Engineer: How does a nanobody grip a surface where acidic and basic side chains crowd around a few hydrophobic ones? That is the problem at this site on bacterial 1-acyl-sn-glycerol-3-phosphate acyltransferase.

The target sequence is: MNAQRLADLLAILARLFCGATLRVAEDAAPVENVQRVYIPNHSSHLDFVVLWSALPRRLRRVTRPVAARDYWQKTALRRFLSVHVYRAILIEREHVSVHSNPIEQIMVEMGDDSLILFPEGTRGSGDEIGAFKSGVYHLAHRKPDLQYVPVYIENLNRVLPKGEILPLPLLCSITLGPPLQLEEGESKAAFLTRLRDAVVALKENTE

The starting nanobody is: QVQLQESGGGLVQPGGSLRLSCAASGTTIKDRAMGWYRQAPGKERELVASISSRGRPSYAESVEGRFTISRDNVKNTLYLQMNSLKPEDTAMYYCRDFNTNSWGQGTQVTVSS

The predicted pose of the binder on its target:
């Protein structure tokens, strides 16, 4: 079984177990030949799996998650999945050197592919919707044609009312918002705030 | 354990050519994003050429049209063909595997009249 067939199988299984529903705002539909950066509200190590699995197959093949190297290289299974199945771009969180620029790595590794990039990069998240790192702005500045798609992932797998627990798979709602681009002359703070506000708006509109 | 070993540097006259090699061991470079960096004395290390996991090359403006990056999956070796060399190209050249974040030890290229 080659890695591509395994990736397709795992995506099908993830969709079946998560019950993921993809909600797409006007003009946010996944589009071929447009380079996009999906910015989800969560930053846990597995949140990209849900989003990645919900994408159409053709887009999964050209969309690479950015994820923490220390977590995804820790076991042989994680290394295999991250490298061959998800094709993740693995970046260092704690030992960044002058010669090891994560934005440069991301740009080279992504090539013409799209990304899944968490709001706080690969560092552990404290909040669901926290402050965005300057790295998102630096990427936008280096590649102005990138479209940034705010994404809200809501985990719908819940204990039923009063003592009813069903052995259900994780239920997920994934909402894609309208794409944003860095505007000419827009400051780092303005862009990051506008992007964060777009994700927050999706949260308030999901119900 | 990934090891990268550069070779092919040397002294060359302006307008000349060199071909740098980066032999990889401990991993395969097939379908890997790889790059060549250079560092001139007193300057920061800069990316001059890269090849994506899909094989698409990219070049810095200062070397575009003169340098060609390629790889040989059978020999597990990354190449940088450098033509029309200029004195400004004088630097230590480093090979990098982005997937493992591995660097070679470098090979010196000197372009002088």
């Amino acid at each position: 079984m080659n890695a591509q067939r395994l990736a397709d199988l795992l995506a099908i299984l993830a969709r079946l177990f998560c019950g993921a529903t993809l909600r797409v705002a006007e003009d946010a539909a996944p589009v071929e030949n447009v380079q996009r950066v999906y910015i989800p509200n969560h930053s846990s190590h597995l949140d990209f799996v849900v989003l990645w699995s919900a994408l159409p197959r053709r887009l999964r093949r050209v969309t690479r998650p950015v994820a923490a190297r220390d977590y995804w290289q820790k076991t042989a299974l994680r290394r295999f999945l991250s490298v061959h199945v998800y094709r993740a771009i693995l970046i260092e969180r704690e030992h960044v050197s002058v010669h090891s620029n994560p934005i440069e790595q991301i740009m080279v590794e992504m090539g013409d592919d799209s990304l899944i990039l968490f709001p706080e990069g690969t560092r552990g998240s404290g909040d669901e919707i926290g402050a965005f790192k300057s790295g998102v702005y630096h990427l936008a500045h280096r590649k102005p044609d990138l479209q940034y798609v705010p994404v809200y992932i809501e985990n719908l797998n819940r204990v039923l009312p009063k003592g009813e627990i069903l052995p259900l798979p994780l239920l997920c709602s994934i909402t894609l918002g309208p794409p944003l681009q860095l505007e000419e002359g827009e400051s780092k703070a303005a862009f990051l705030t506008r992007l964060r506000d777009a994700v927050v708006a999706l949260k308030e509109n999901t119900e | 354990q990934v090891q990268l070993q550069e070779s092919g540097g040397g002294l060359v006259q302006p307008g000349g050519s060199l071909r740098l090699s980066c032999a990889a061991s401990g991993t395969t470079i097939k379908d890997r994003a790889m790059g060549w960096y250079r560092q001139a004395p007193g300057k920061e290390r800069e990316l001059v050429a890269s090849i994506s996991s899909r094989g698409r090359p990219s070049y810095a403006e200062s070397v575009e049209g003169r340098f060609t990056i390629s790889r040989d999956n059978v020999k597990n070796t990354l190449y940088l063909q450098m033509n029309s060399l200029k004195p400004e190209d004088t630097a230590m050249y480093y090979c990098r595997d982005f997937n493992t974040n591995s660097w070679g030890q470098g090979t010196q290229v000197t372009v002088s009249s």

Analyst: Burying such a surface means stripping water from its charges, which then need new partners. All the structures and binding outcomes here are computed, not measured. Numbering runs sequentially along each chain, without an antibody scheme. Each candidate is compared with the parent, the best design so far.

Engineer: Take the binder replacements A33Y in CDR1 and N99W in CDR3, together.

Analyst: The pair is predicted to weaken binding greatly. In the parent, A33 rests against target V108 and E109, and the backbone of N99 hydrogen-bonds to target R69. With both rings added, no reliable pose emerges. Crowding is plausible, but this candidate cannot tell us which replacement is responsible.

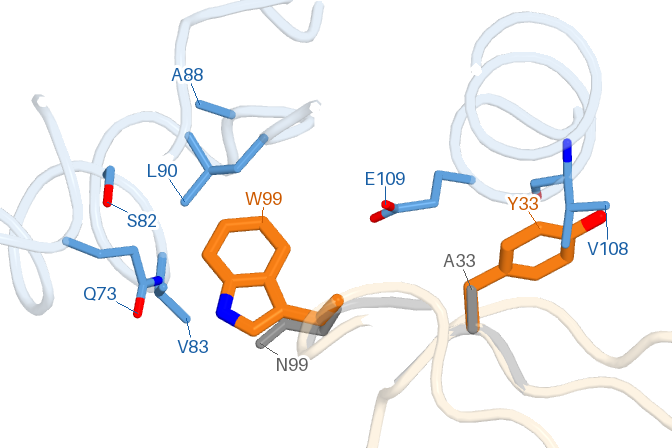
A33Y and N99W are overlaid on the parent's pose near target Q73, V83, V108 and E109, with old side chains gray, new ones orange and target residues blue. The close-ups each come from a single predicted structure, whose polar contacts are dashed; the description keeps to bonds found in a majority of the models.

Engineer: What about N101L, in CDR3?

Analyst: It is predicted to impair binding severely. N101 only grazes target R69, E92 and S100, and the leucine version has no dependable placement. Those neighbors are polar and may suit a hydrocarbon poorly, though such light contacts hardly explain so large a loss.

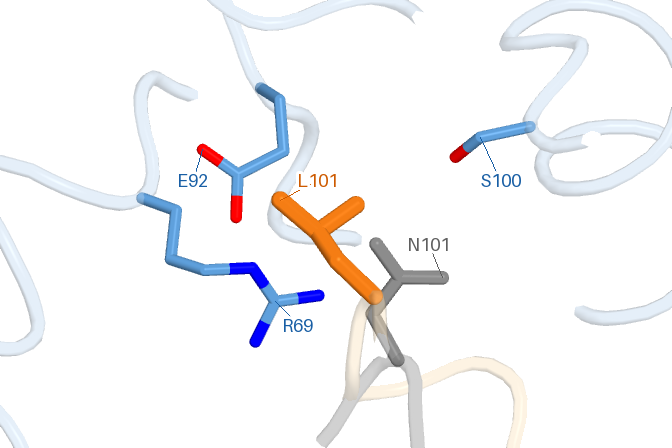
N101L is overlaid on the parent's pose beside target R69, E92 and S100.

Engineer: And R96F, in the same loop?

Analyst: That is predicted to weaken binding. R96 brushes target H99, S100, E104 and Q105, while phenylalanine brushes only H99, and the nanobody shifts. Binder S53 gains a hydrogen bond to target E109, and binder F98 meets target E104. However, framework Y37 and L47 lose hold of E104, and binder R54 loses its hydrogen bond to the target's R61 backbone. The new contacts apparently do not repay the old.

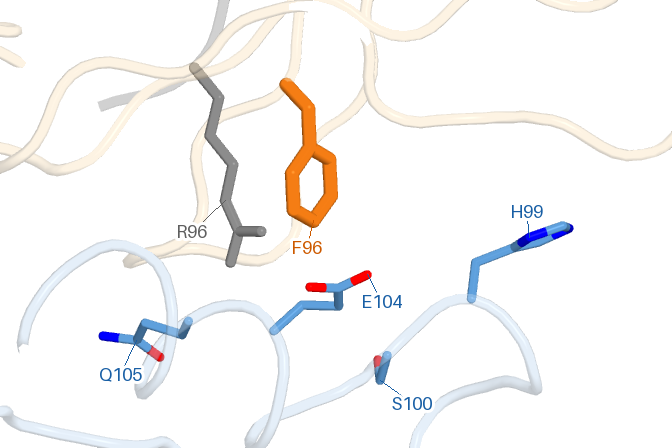
R96F is shown with target H99, S100, E104 and Q105.

Engineer: Suppose R96H is combined with R54Y in CDR2.

Analyst: Together they are predicted to impair binding. R54 gives up its salt bridge to target D113 and its bond to R61. The tyrosine instead lies against target R64 and R87 and hydrogen-bonds to the V83 backbone, while H96 makes no lasting contact. The pose moves, bringing binder S52 and S53 onto target E109. It also breaks the Y37 bond to E104 and pulls binder R45 and R56 off their packing with target H99 and D112.

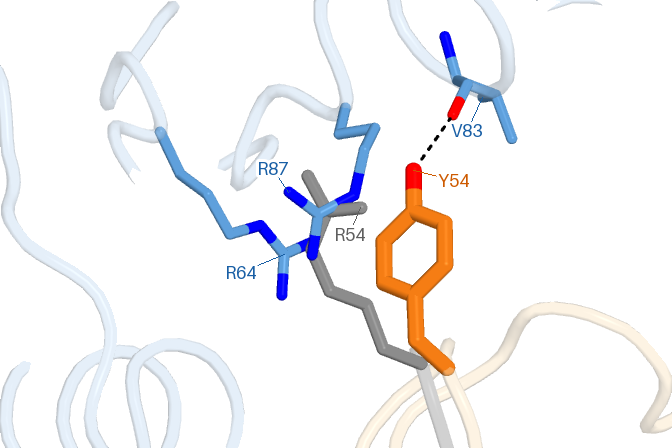
R54Y is shown with target R64, V83 and R87, with the old binder laid onto the new pose.

Engineer: How does A33Y fare alone?

Analyst: By itself it is predicted to weaken binding sharply. Alanine's fit against target V108 and E109 gives way to an uncertain pose, so the tyrosine is damaging even without N99W. I infer that there is room for a methyl group here but not a phenol ring.

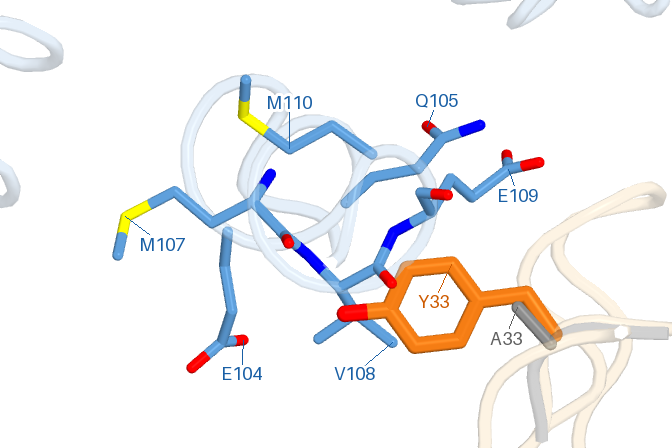
A33Y is overlaid on the parent's pose near target E104, Q105, V108 and E109.

Engineer: What does N101Q do?

Analyst: It is predicted to impair binding. The longer amide reaches target Q105 and forms a hydrogen bond, where asparagine only skims its neighbors. The contacts do not explain the loss, but they show that an added hydrogen bond need not be a net gain.

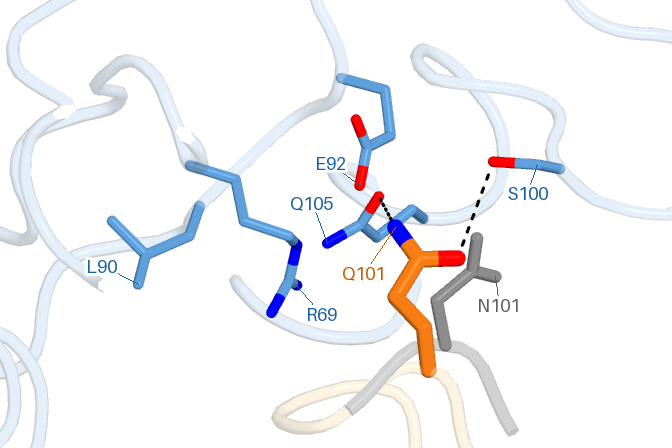
N101Q is shown with target R69, E92, S100 and Q105.

Engineer: And R54Y with R96 left in place?

Analyst: This candidate is predicted to weaken binding greatly, with no trustworthy pose. Arginine sits near the like charge of target R87, but its links to D113 and the R61 backbone seem to outweigh that repulsion. Tyrosine cannot form the salt bridge. Why the loss is milder alongside R96H is unclear, though that pair does settle into a different pose.

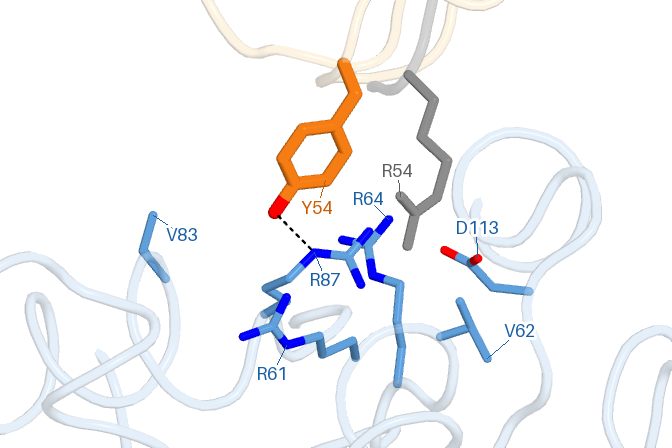
R54Y is shown with target R61, R64, R87 and D113.

Engineer: Consider its CDR2 neighbor, with S53D.

Analyst: This is predicted to strengthen binding. Serine scarcely reaches target R64 and R87, whereas aspartate forms salt bridges with both. It also comes near the negative charge of target D113, but pairing with the arginines appears to be worth that cost. The S53D design becomes the parent.

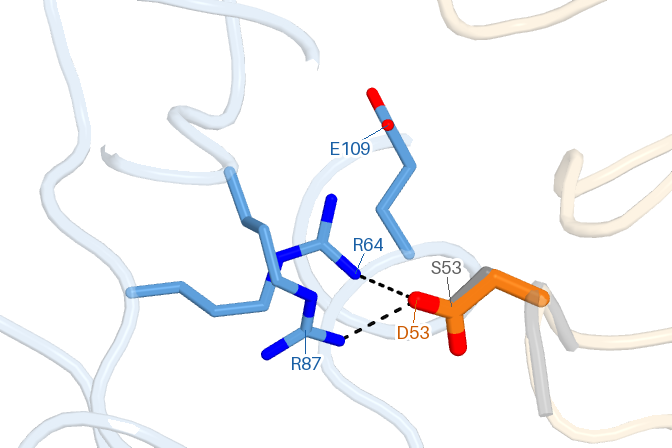
S53D is shown with target R64, R87 and E109.

Engineer: On that parent, what about F98W in CDR3?

Analyst: It is predicted to impair binding. Either ring presses against target Q105, V108 and E109, and the backbone hydrogen bond to target R69 survives. The larger indole may fit less comfortably, but the unchanged contacts offer no explanation.

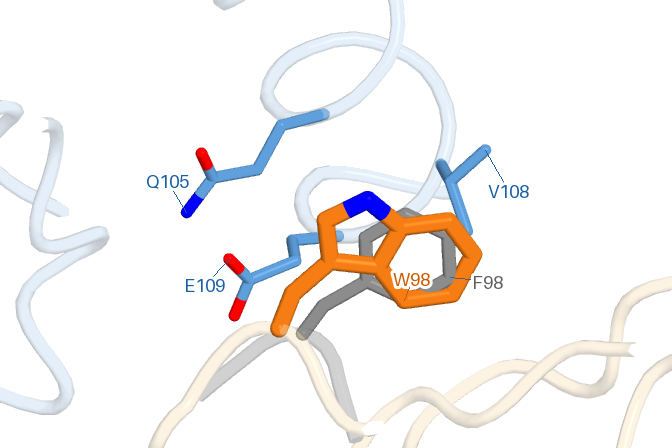
F98W is shown with target Q105, V108 and E109.

Engineer: And F98W together with N101T?

Analyst: The combination is predicted to weaken binding severely. The parent's F98 packing and the faint contact of N101 with target R69 and E92 give way to a pose too uncertain to read. F98W alone costs less, so threonine seems to add harm in this background, perhaps because its branching disturbs the loop.

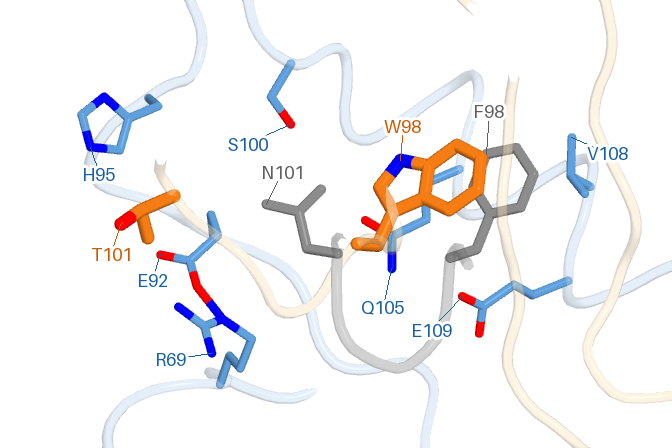
F98W and N101T are shown with target R69, E92, Q105, V108 and E109.

Engineer: What happens with S50Q, in CDR2?

Analyst: It is predicted to impair binding greatly. The small serine sits against target V108, and with glutamine the complex has no convincing arrangement. A longer polar chain may not fit against that valine.

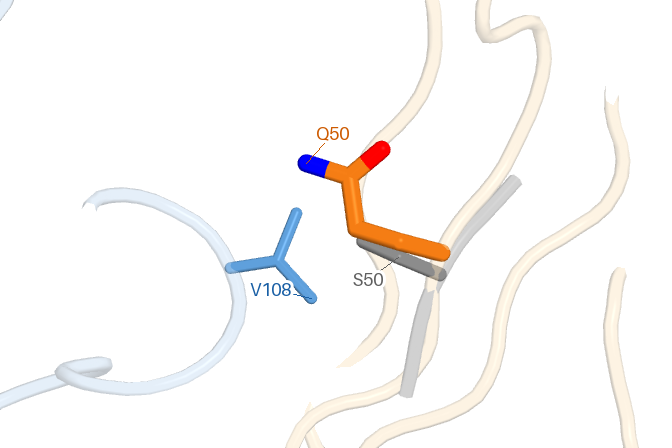
S50Q is shown with target V108.

Engineer: And S50D?

Analyst: Aspartate, too, is predicted to weaken binding sharply, leaving no reliable pose in place of serine's contact with target V108. Both replacements are larger than serine, which suggests tight space. Aspartate would also press a charge against a hydrophobic side chain that cannot compensate for it.

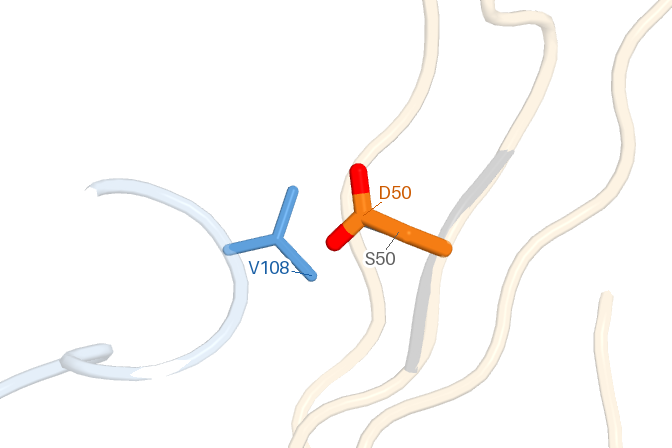
S50D is overlaid on the parent's pose beside target V108.

Engineer: How about S52Y, further along that loop?

Analyst: That is predicted to impair binding severely. S52 makes only glancing contact with target V108, and the tyrosine candidate cannot be placed with confidence. A light contact evidently need not mean there is room for a ring.

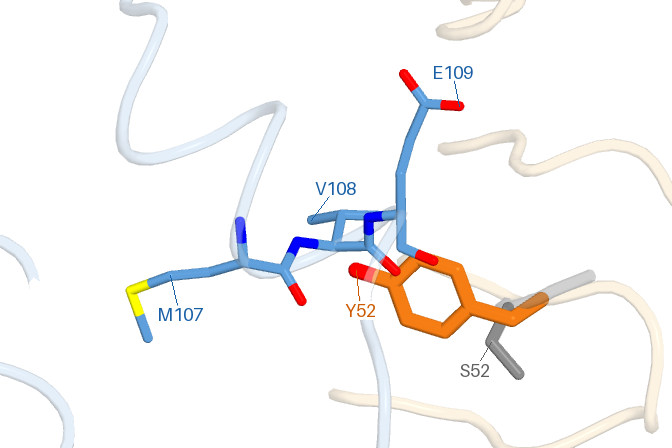
S52Y is overlaid on the parent's pose near target M107, V108 and E109.

Engineer: Back in CDR3, what does F98D do?

Analyst: It is predicted to weaken binding greatly, and the pose becomes uncertain. Aspartate removes the ring that covers target Q105, V108 and E109, and would put a negative charge near that glutamate. Taken with F98W, this suggests a spot that suits a hydrophobic side chain of phenylalanine's size.

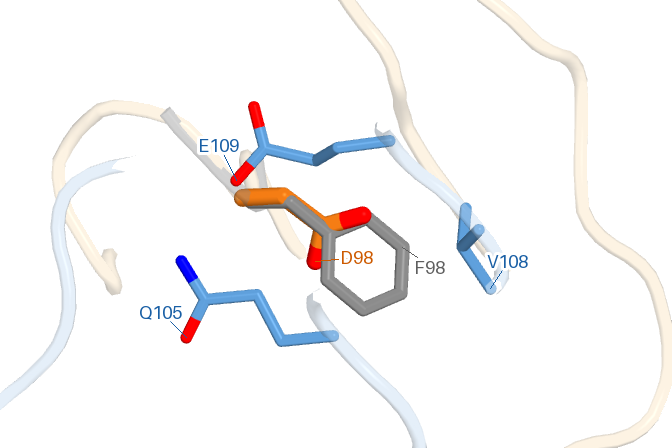
F98D is overlaid on the parent's pose near target Q105, V108 and E109.

Engineer: What about R54A?

Analyst: Alanine there is predicted to impair binding sharply. It has no stable contact to replace arginine's bonds with target D113 and R61. Binder D53 also loses its salt bridge to target R87, although it moves away from D113, and framework L47 leaves target E104. R54 thus seems to hold its surroundings in position as well.

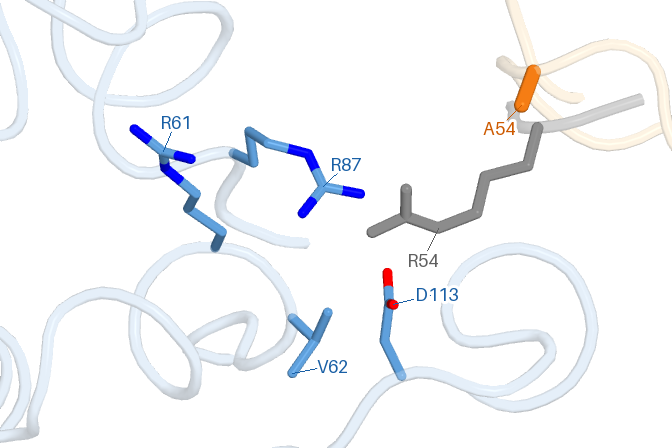
R54A is shown with target R61, V62, R87 and D113.

Engineer: And S52L?

Analyst: It is predicted to weaken binding severely. Leucine might seem a natural partner for target V108, which serine just brushes, yet no credible pose results. As with tyrosine, a bulky, largely hydrophobic side chain appears ill suited here.

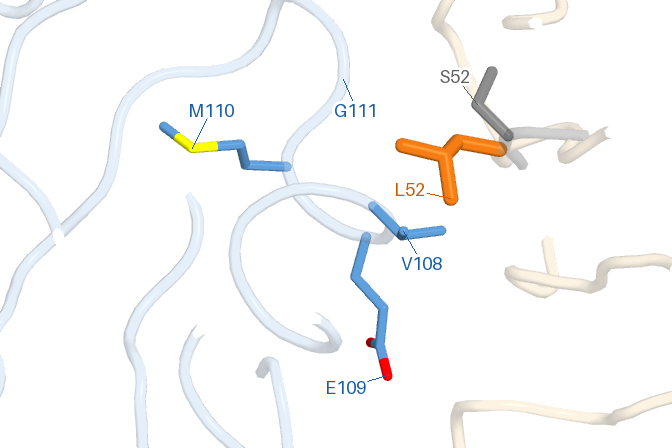
S52L is shown with target V108, E109, M110 and G111.

Engineer: Take S52N and N101D together.

Analyst: The pair is predicted to improve binding. N52 lightly touches target E109 and G111 as well as V108. D101 stays at the edge of target R69, skimming S100 instead of E92, and binder N99 gains a hydrogen bond to target Q73. Both new side chains are compact and polar, and aspartate may complement R69, although no salt bridge appears. Neither replacement is seen alone, so the credit stays with the pair. Both join S53D in the parent.

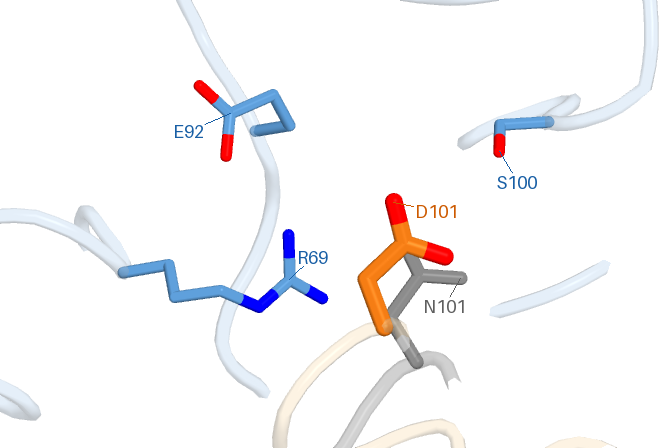
N101D is shown with target R69, E92 and S100.

Engineer: What does D31Y do, in CDR1?

Analyst: It is predicted to strengthen binding. Aspartate has no persistent partner on the target, while tyrosine settles against target H84. Binder R56 also gains contact with target G111. The ring probably extends the interface into open space at its edge, and the replacement is kept.

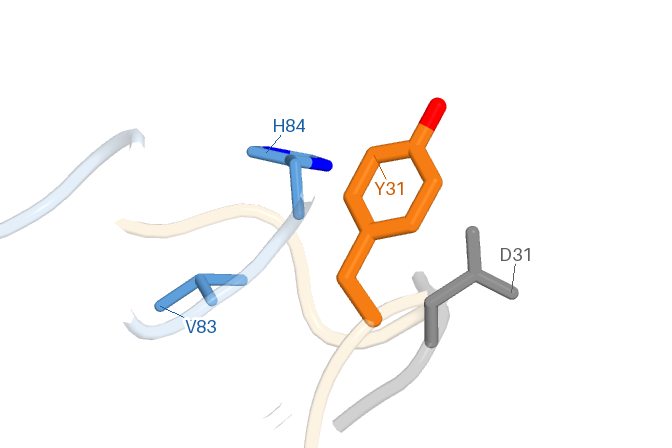
D31Y is shown with target V83 and H84.

Engineer: Which design comes out best overall?

Analyst: The one carrying D31Y, S52N, S53D and N101D. It is predicted to bind far better than the starting nanobody, and its modelled interface is confident.

Its sequence is: QVQLQESGGGLVQPGGSLRLSCAASGTTIKYRAMGWYRQAPGKERELVASINDRGRPSYAESVEGRFTISRDNVKNTLYLQMNSLKPEDTAMYYCRDFNTDSWGQGTQVTVSS

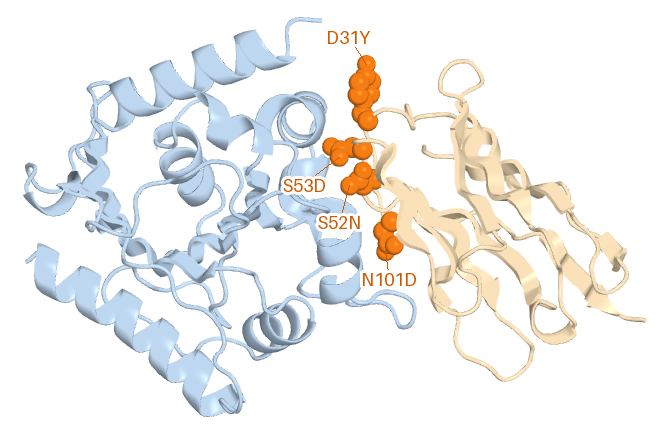
The whole final complex is shown with the target pale blue, the binder pale orange and the side chains that differ from the start as orange spheres.

Engineer: So what does this target want from a binder?

Analyst: The predictions favor matched charges in CDR2: binder D53 facing target R64 and R87, R54 facing D113 and the R61 backbone, and R56 facing D112. Against the target helix bearing Q105, V108 and E109, they favor phenylalanine at binder position 98 and small side chains at 33 and 50.

Around that core, the backbones of binder F98 and N99 hold target R69, N99 reaches Q73, and an aromatic ring at 31 meets H84. Framework R45 and W103 rest on target H99, and L47 on E104. Compact polar residues suit binder positions 52 and 101, with asparagine and aspartate favored as a pair.

The predictions argue against bulk at binder positions 33, 50 and 52, aspartate at 50 or 98, tryptophan at 98, and leucine or glutamine at 101. They also favor keeping R54 and R96, even though each lies near a target arginine in the final model.